User: The target is the two-component response regulator YesN from Bacillales.

Target sequence: MIKLLIVDDEQIERDAMKAILQRSFPQLIIELAKNGKIAIEKSQVFKPDVMLMDIKMPGMSGLEAIERISEDSSNIKFIMVTAYDSYDYARSAIKLGVRDYLLKPSKLSEIKEIVGKVLNEIEIERSKMNQFTN

Starting antibody Fv, with heavy (HC) and light (LC) chains each numbered sequentially: VH: QVQLVQSGAEVKKPGASVKVSCKASGYTFTKYKIHWVRQAPGQGLEWMGWILPKNGNTNYTQMFQGRVTMTRDTSISTAYMEVSRLRSDDTAVYYCARFGLDYNDEDDEDVWGKGTTVTVSS VL: QSALTQPPSASGSPGQSVTISCTGTSSDIGGGFFLSWYQQHPGKAPKLMIYEVSKRLSGVPDRFSGSKSGNTASLTVSGLQAEDEADYYCSSLARSMTWVFGGGTKLTVL

Reply: Every structure and outcome here is predicted, and none comes from measurement.

User: Would L to Q at LC position 93 bind better or worse than the starting design?

Reply: Far worse, by prediction. LC L93 rests against target I94, and with glutamine the complex cannot be modelled reliably. A polar amide probably suits this hydrophobic contact poorly. The starting design remains the baseline.

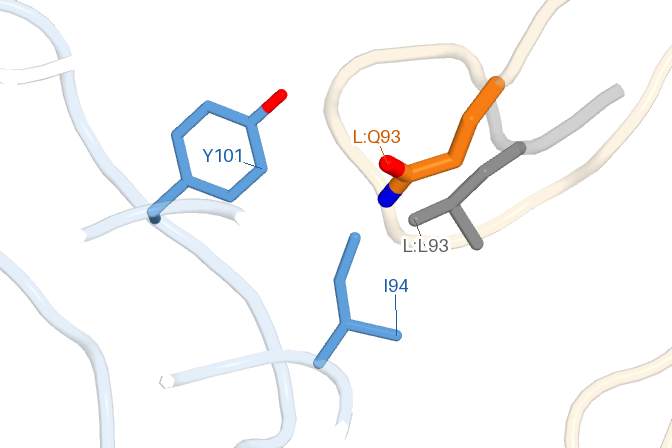
L to Q at LC position 93 near target I94 and Y101, with the old side chain gray, the new one orange and target residues blue. Each close-up shows one of several predicted models, with close polar atoms joined by dashes; the text follows the consensus of the predictions, so the two can differ.

User: Would N to D at HC position 59 disrupt binding?

Reply: Yes, predicted binding is badly disrupted, so the edit is dropped. HC N59 lies against target R99 and hydrogen-bonds to it. Aspartate might seem a natural partner for arginine, but it yields no dependable structure, leaving the loss unexplained.

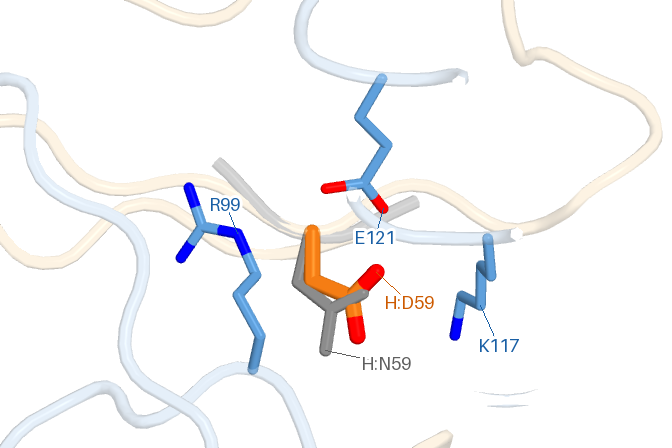
N to D at HC position 59, with target R99, K117 and E121.

User: Is binding lost with N to A at HC position 55?

Reply: No, it is predicted to stay about the same. Alanine touches target S73 where asparagine touched S74. HC K54 gains a hydrogen bond to the target backbone at E71, while HC N57 loses one at I76. These shifts may cancel out, and the baseline stays.

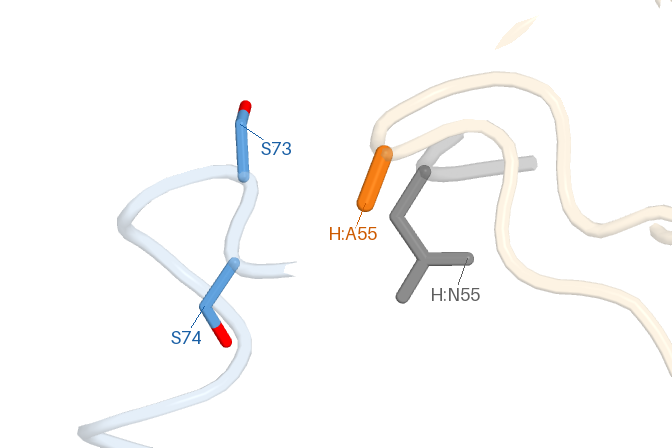
N to A at HC position 55, with target S73 and S74.

User: Is a candidate with N to T at HC position 59 and S to D at LC position 96 a better binder?

Reply: No, it is modelled as much poorer and is set aside. LC S96 only grazes target R99, D100 and K117, and the new residues cannot be placed with confidence. Losing the bond from HC N59 to target R99 may matter, but neither edit is tested alone.

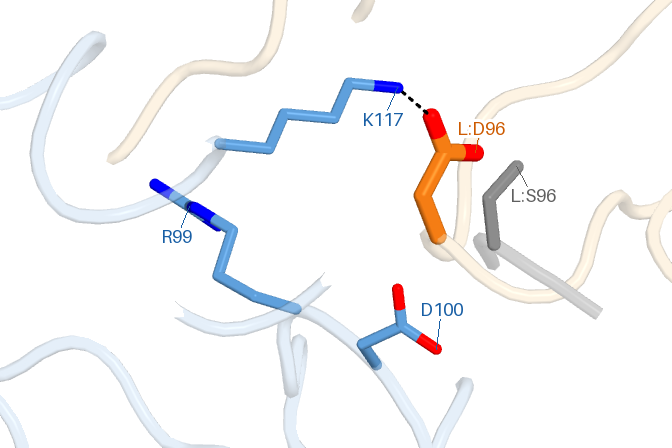
S to D at LC position 96, with target R99, D100 and K117.

User: With L to R at HC position 101 and D to Q at HC position 102, is binding tightened or loosened?

Reply: Greatly loosened, the prediction suggests, so neither is kept. The original residues sit lightly against target R91, I94 and K95, and no clear binding mode emerges for their replacements. Adding a positive charge and removing a negative one beside this basic patch could cause repulsion.

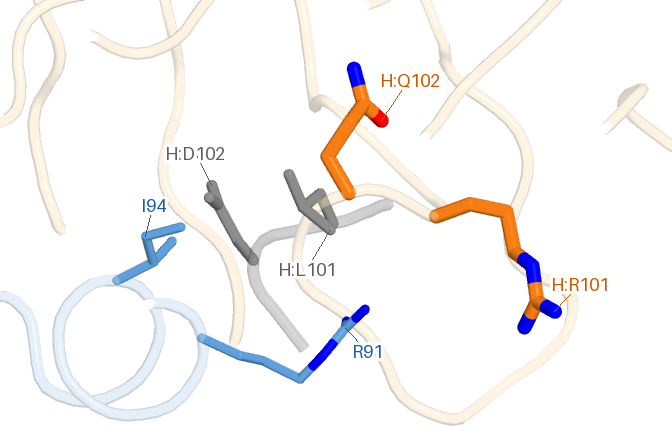
L to R at HC position 101 and D to Q at HC position 102, with target R91 and I94.

User: Would L to F at HC position 52 bind better or worse than the baseline?

Reply: Worse, as computed, and leucine stays. HC L52 just brushes target L96. A larger, rigid ring may not fit there, though the modelled complex is too uncertain to show this.

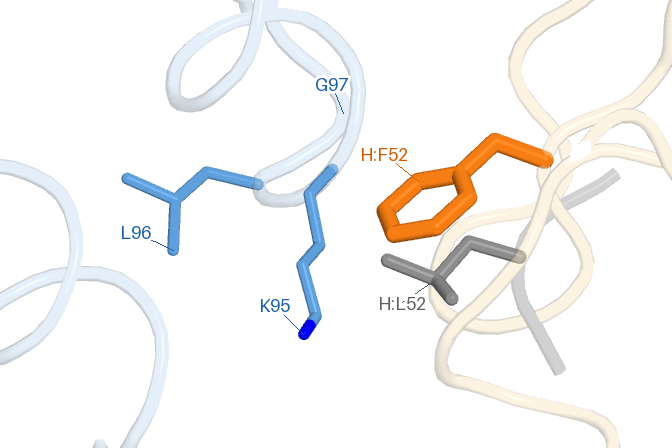
L to F at HC position 52, with target K95, L96 and G97.

User: Would L to I at LC position 93 disrupt binding?

Reply: No, it enhances predicted binding and becomes the baseline. Both side chains meet target I94, so the contact stays hydrophobic while its branching changes. Elsewhere, HC N104 gains contact with target K95, and HC N57 loses its bond to the backbone of target I76. These changes do not clearly explain the gain.

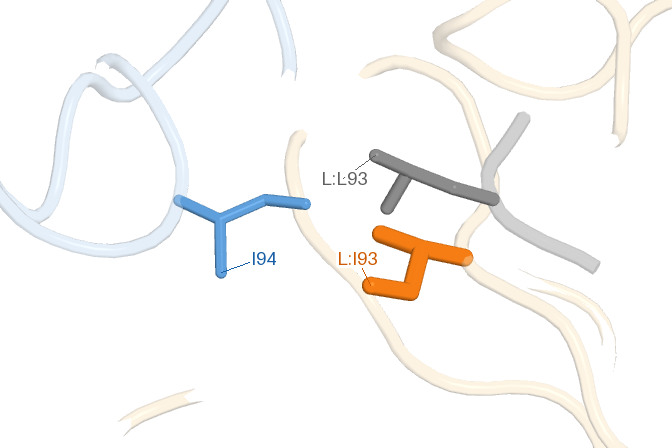
L to I at LC position 93, with target I94.

User: Is binding lost with D to Q at HC position 102 alone?

Reply: Yes, predicted binding declines, so aspartate stays. It skims target I94, whereas glutamine skims R91. Contacts from HC N104 to target K95 and from LC I29 to target Y101 disappear, although HC N57 regains its bond and LC F33 meets target Y87. The negative charge plausibly complements nearby target R91 and K95.

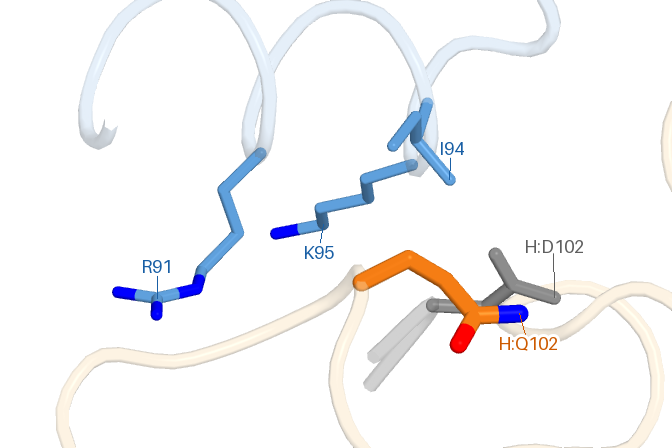
D to Q at HC position 102, with the old binder laid onto the new pose beside target R91, I94 and K95.

User: Does S to H at LC position 96 make a better binder?

Reply: Yes, it is predicted to be better, and it joins the baseline. Serine hardly reaches the target. Histidine lies against target D100, hydrogen-bonds to D100 and E113, and makes a backbone hydrogen bond with R99. Its longer reach and ring nitrogens probably suit these acidic residues. HC K54 and N57 also gain contacts.

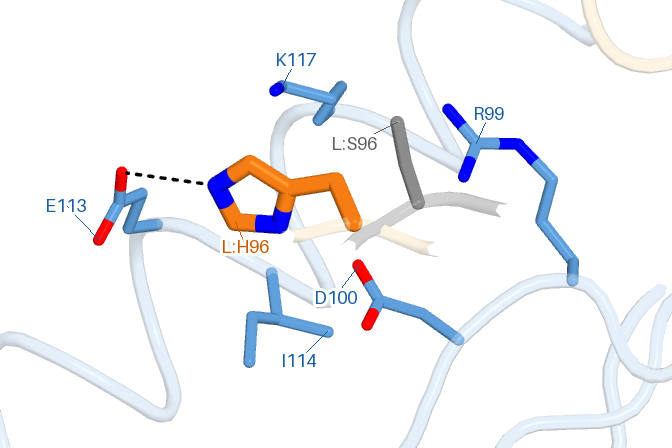
S to H at LC position 96, with target R99, D100, E113, I114 and K117.

User: With F to W at LC position 34 and H to W at LC position 96, is binding tightened or loosened?

Reply: Sharply loosened in the prediction, so the baseline holds. LC F34 nestles among target Y87, A90, R91 and I94, while LC H96 supplies hydrogen bonds. The candidate has no trustworthy bound structure. Either tryptophan could be too bulky, and their effects cannot be separated.

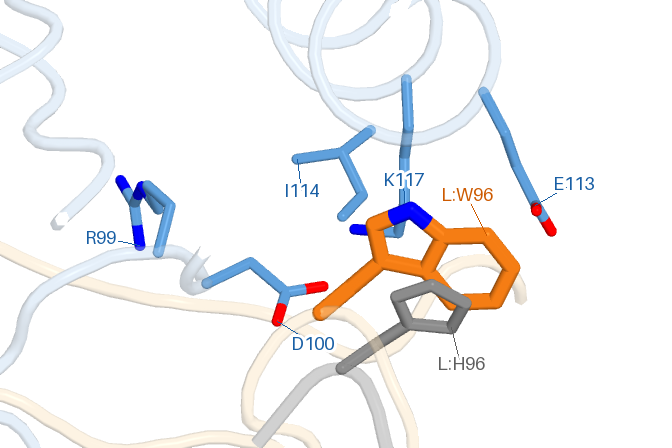
H to W at LC position 96, with target R99, D100, E113, I114 and K117.

User: Would K to Q at HC position 33, with I to L at LC position 93, bind better or worse?

Reply: Better, by prediction, and both edits carry forward. HC Q33 keeps lysine's hydrogen bond to the backbone of target I94 and also presses against that residue. The restored LC L93 leaves target I94 and only grazes A90. HC W50 and L52 gain contacts along target L96 to V98, while HC K54 and N55 lose some.

A neutral amide may sit more comfortably than lysine beside this hydrophobic stretch. The earlier advantage of isoleucine also points toward glutamine, but no candidate isolates it.

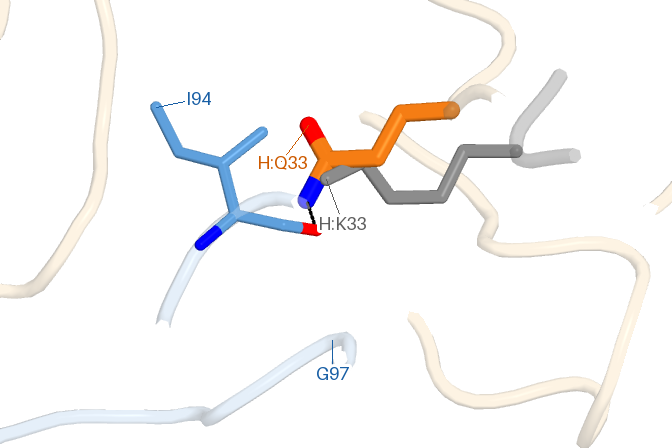
K to Q at HC position 33, with target I94 and G97.

User: Would L to D at HC position 52, with K to Q at HC position 54, disrupt binding?

Reply: Yes, modelled binding is severely disrupted, and both are dropped. HC L52 covers target L96 and G97, which aspartate scarcely reaches. HC Q54 meets target S70, replacing lysine's faint contact with acidic E67 and E71. HC Q33, W50 and L101 lose packing, although LC L93 regains target I94. Lost hydrophobic contact and less favorable charge could both contribute.

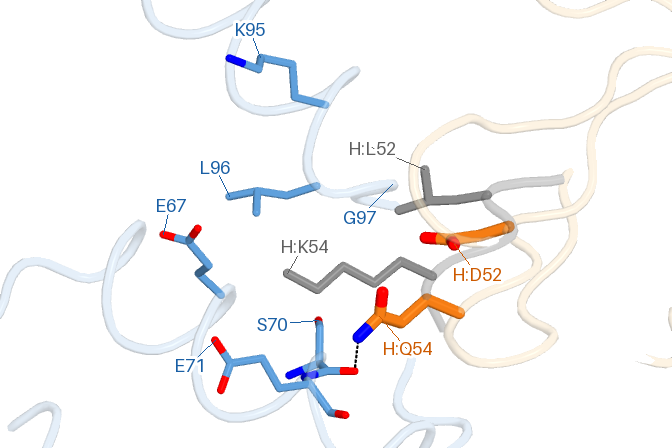
L to D at HC position 52 and K to Q at HC position 54, with target E67, S70, E71, K95, L96 and G97.

User: Is binding lost with F to R at LC position 33 and H to S at LC position 96?

Reply: Yes, it is expected to decline, so the baseline stands. LC F33 lies across target D85, S86, Y87 and A90. Arginine keeps most of this, adding a salt bridge to target D85 and a hydrogen bond to Y101. Serine, however, gives up histidine's hydrogen bonds. That is the likelier cost, and arginine's own effect is unknown.

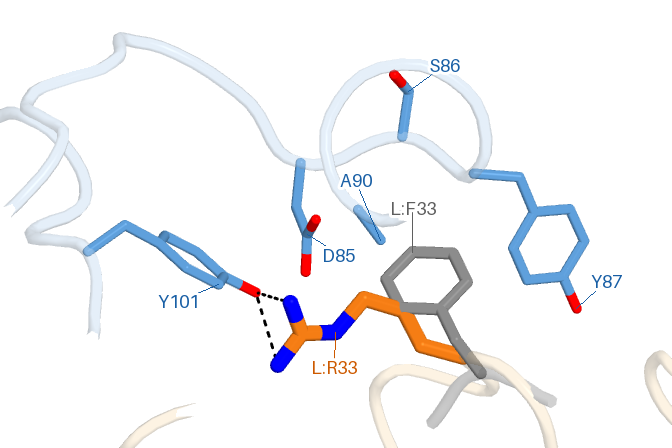
F to R at LC position 33, with target D85, S86, Y87, A90 and Y101.

User: Is a candidate with N to S at HC position 104 and H to S at LC position 96 a better binder?

Reply: No, it is predicted to be poorer and is not kept. Neither residue at HC position 104 holds a steady target contact. LC S96 again loses the bonds to target R99 and D100, and LC R95 trades its salt bridge with target E113 for contact with L103. Since histidine beats serine as a single edit, its removal probably explains the decline.

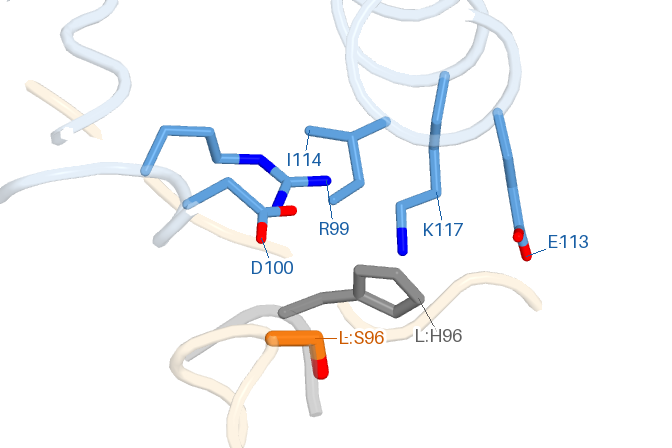
H to S at LC position 96, with target R99, D100, E113, I114 and K117.

User: Which design is best overall?

Reply: It carries K to Q at HC position 33 and S to H at LC position 96. It is predicted to bind far better than the start, with a confidently modelled interface.

Final sequence: VH: QVQLVQSGAEVKKPGASVKVSCKASGYTFTKYQIHWVRQAPGQGLEWMGWILPKNGNTNYTQMFQGRVTMTRDTSISTAYMEVSRLRSDDTAVYYCARFGLDYNDEDDEDVWGKGTTVTVSS VL: QSALTQPPSASGSPGQSVTISCTGTSSDIGGGFFLSWYQQHPGKAPKLMIYEVSKRLSGVPDRFSGSKSGNTASLTVSGLQAEDEADYYCSSLARHMTWVFGGGTKLTVL

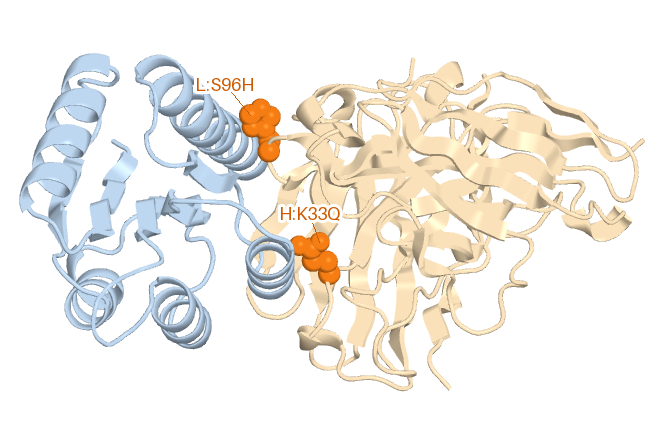
The final complex, with the target pale blue, the binder pale orange and side chains that differ from the start as orange spheres.

User: What does this target want from a binder?

Reply: The predictions favor hydrophobic cover around target Y87, A90 and I94, supplied by LC F33, F34 and M97 and HC L101, with HC W50 and L52 along target L96 to V98. Polar partners complete the modelled interface: HC Q33 for the backbone of target I94, HC N59 for target R99, and LC H96 for target D100. LC E52 and R95 pair with the opposite charges of target R91 and E113, respectively.

They favor an aliphatic residue over glutamine at LC position 93, leucine over phenylalanine at HC position 52, and keeping HC N59, HC D102 and LC H96. On the less certain evidence of paired edits, they also favor avoiding aspartate at HC position 52, arginine at HC position 101, and tryptophan at LC positions 34 and 96.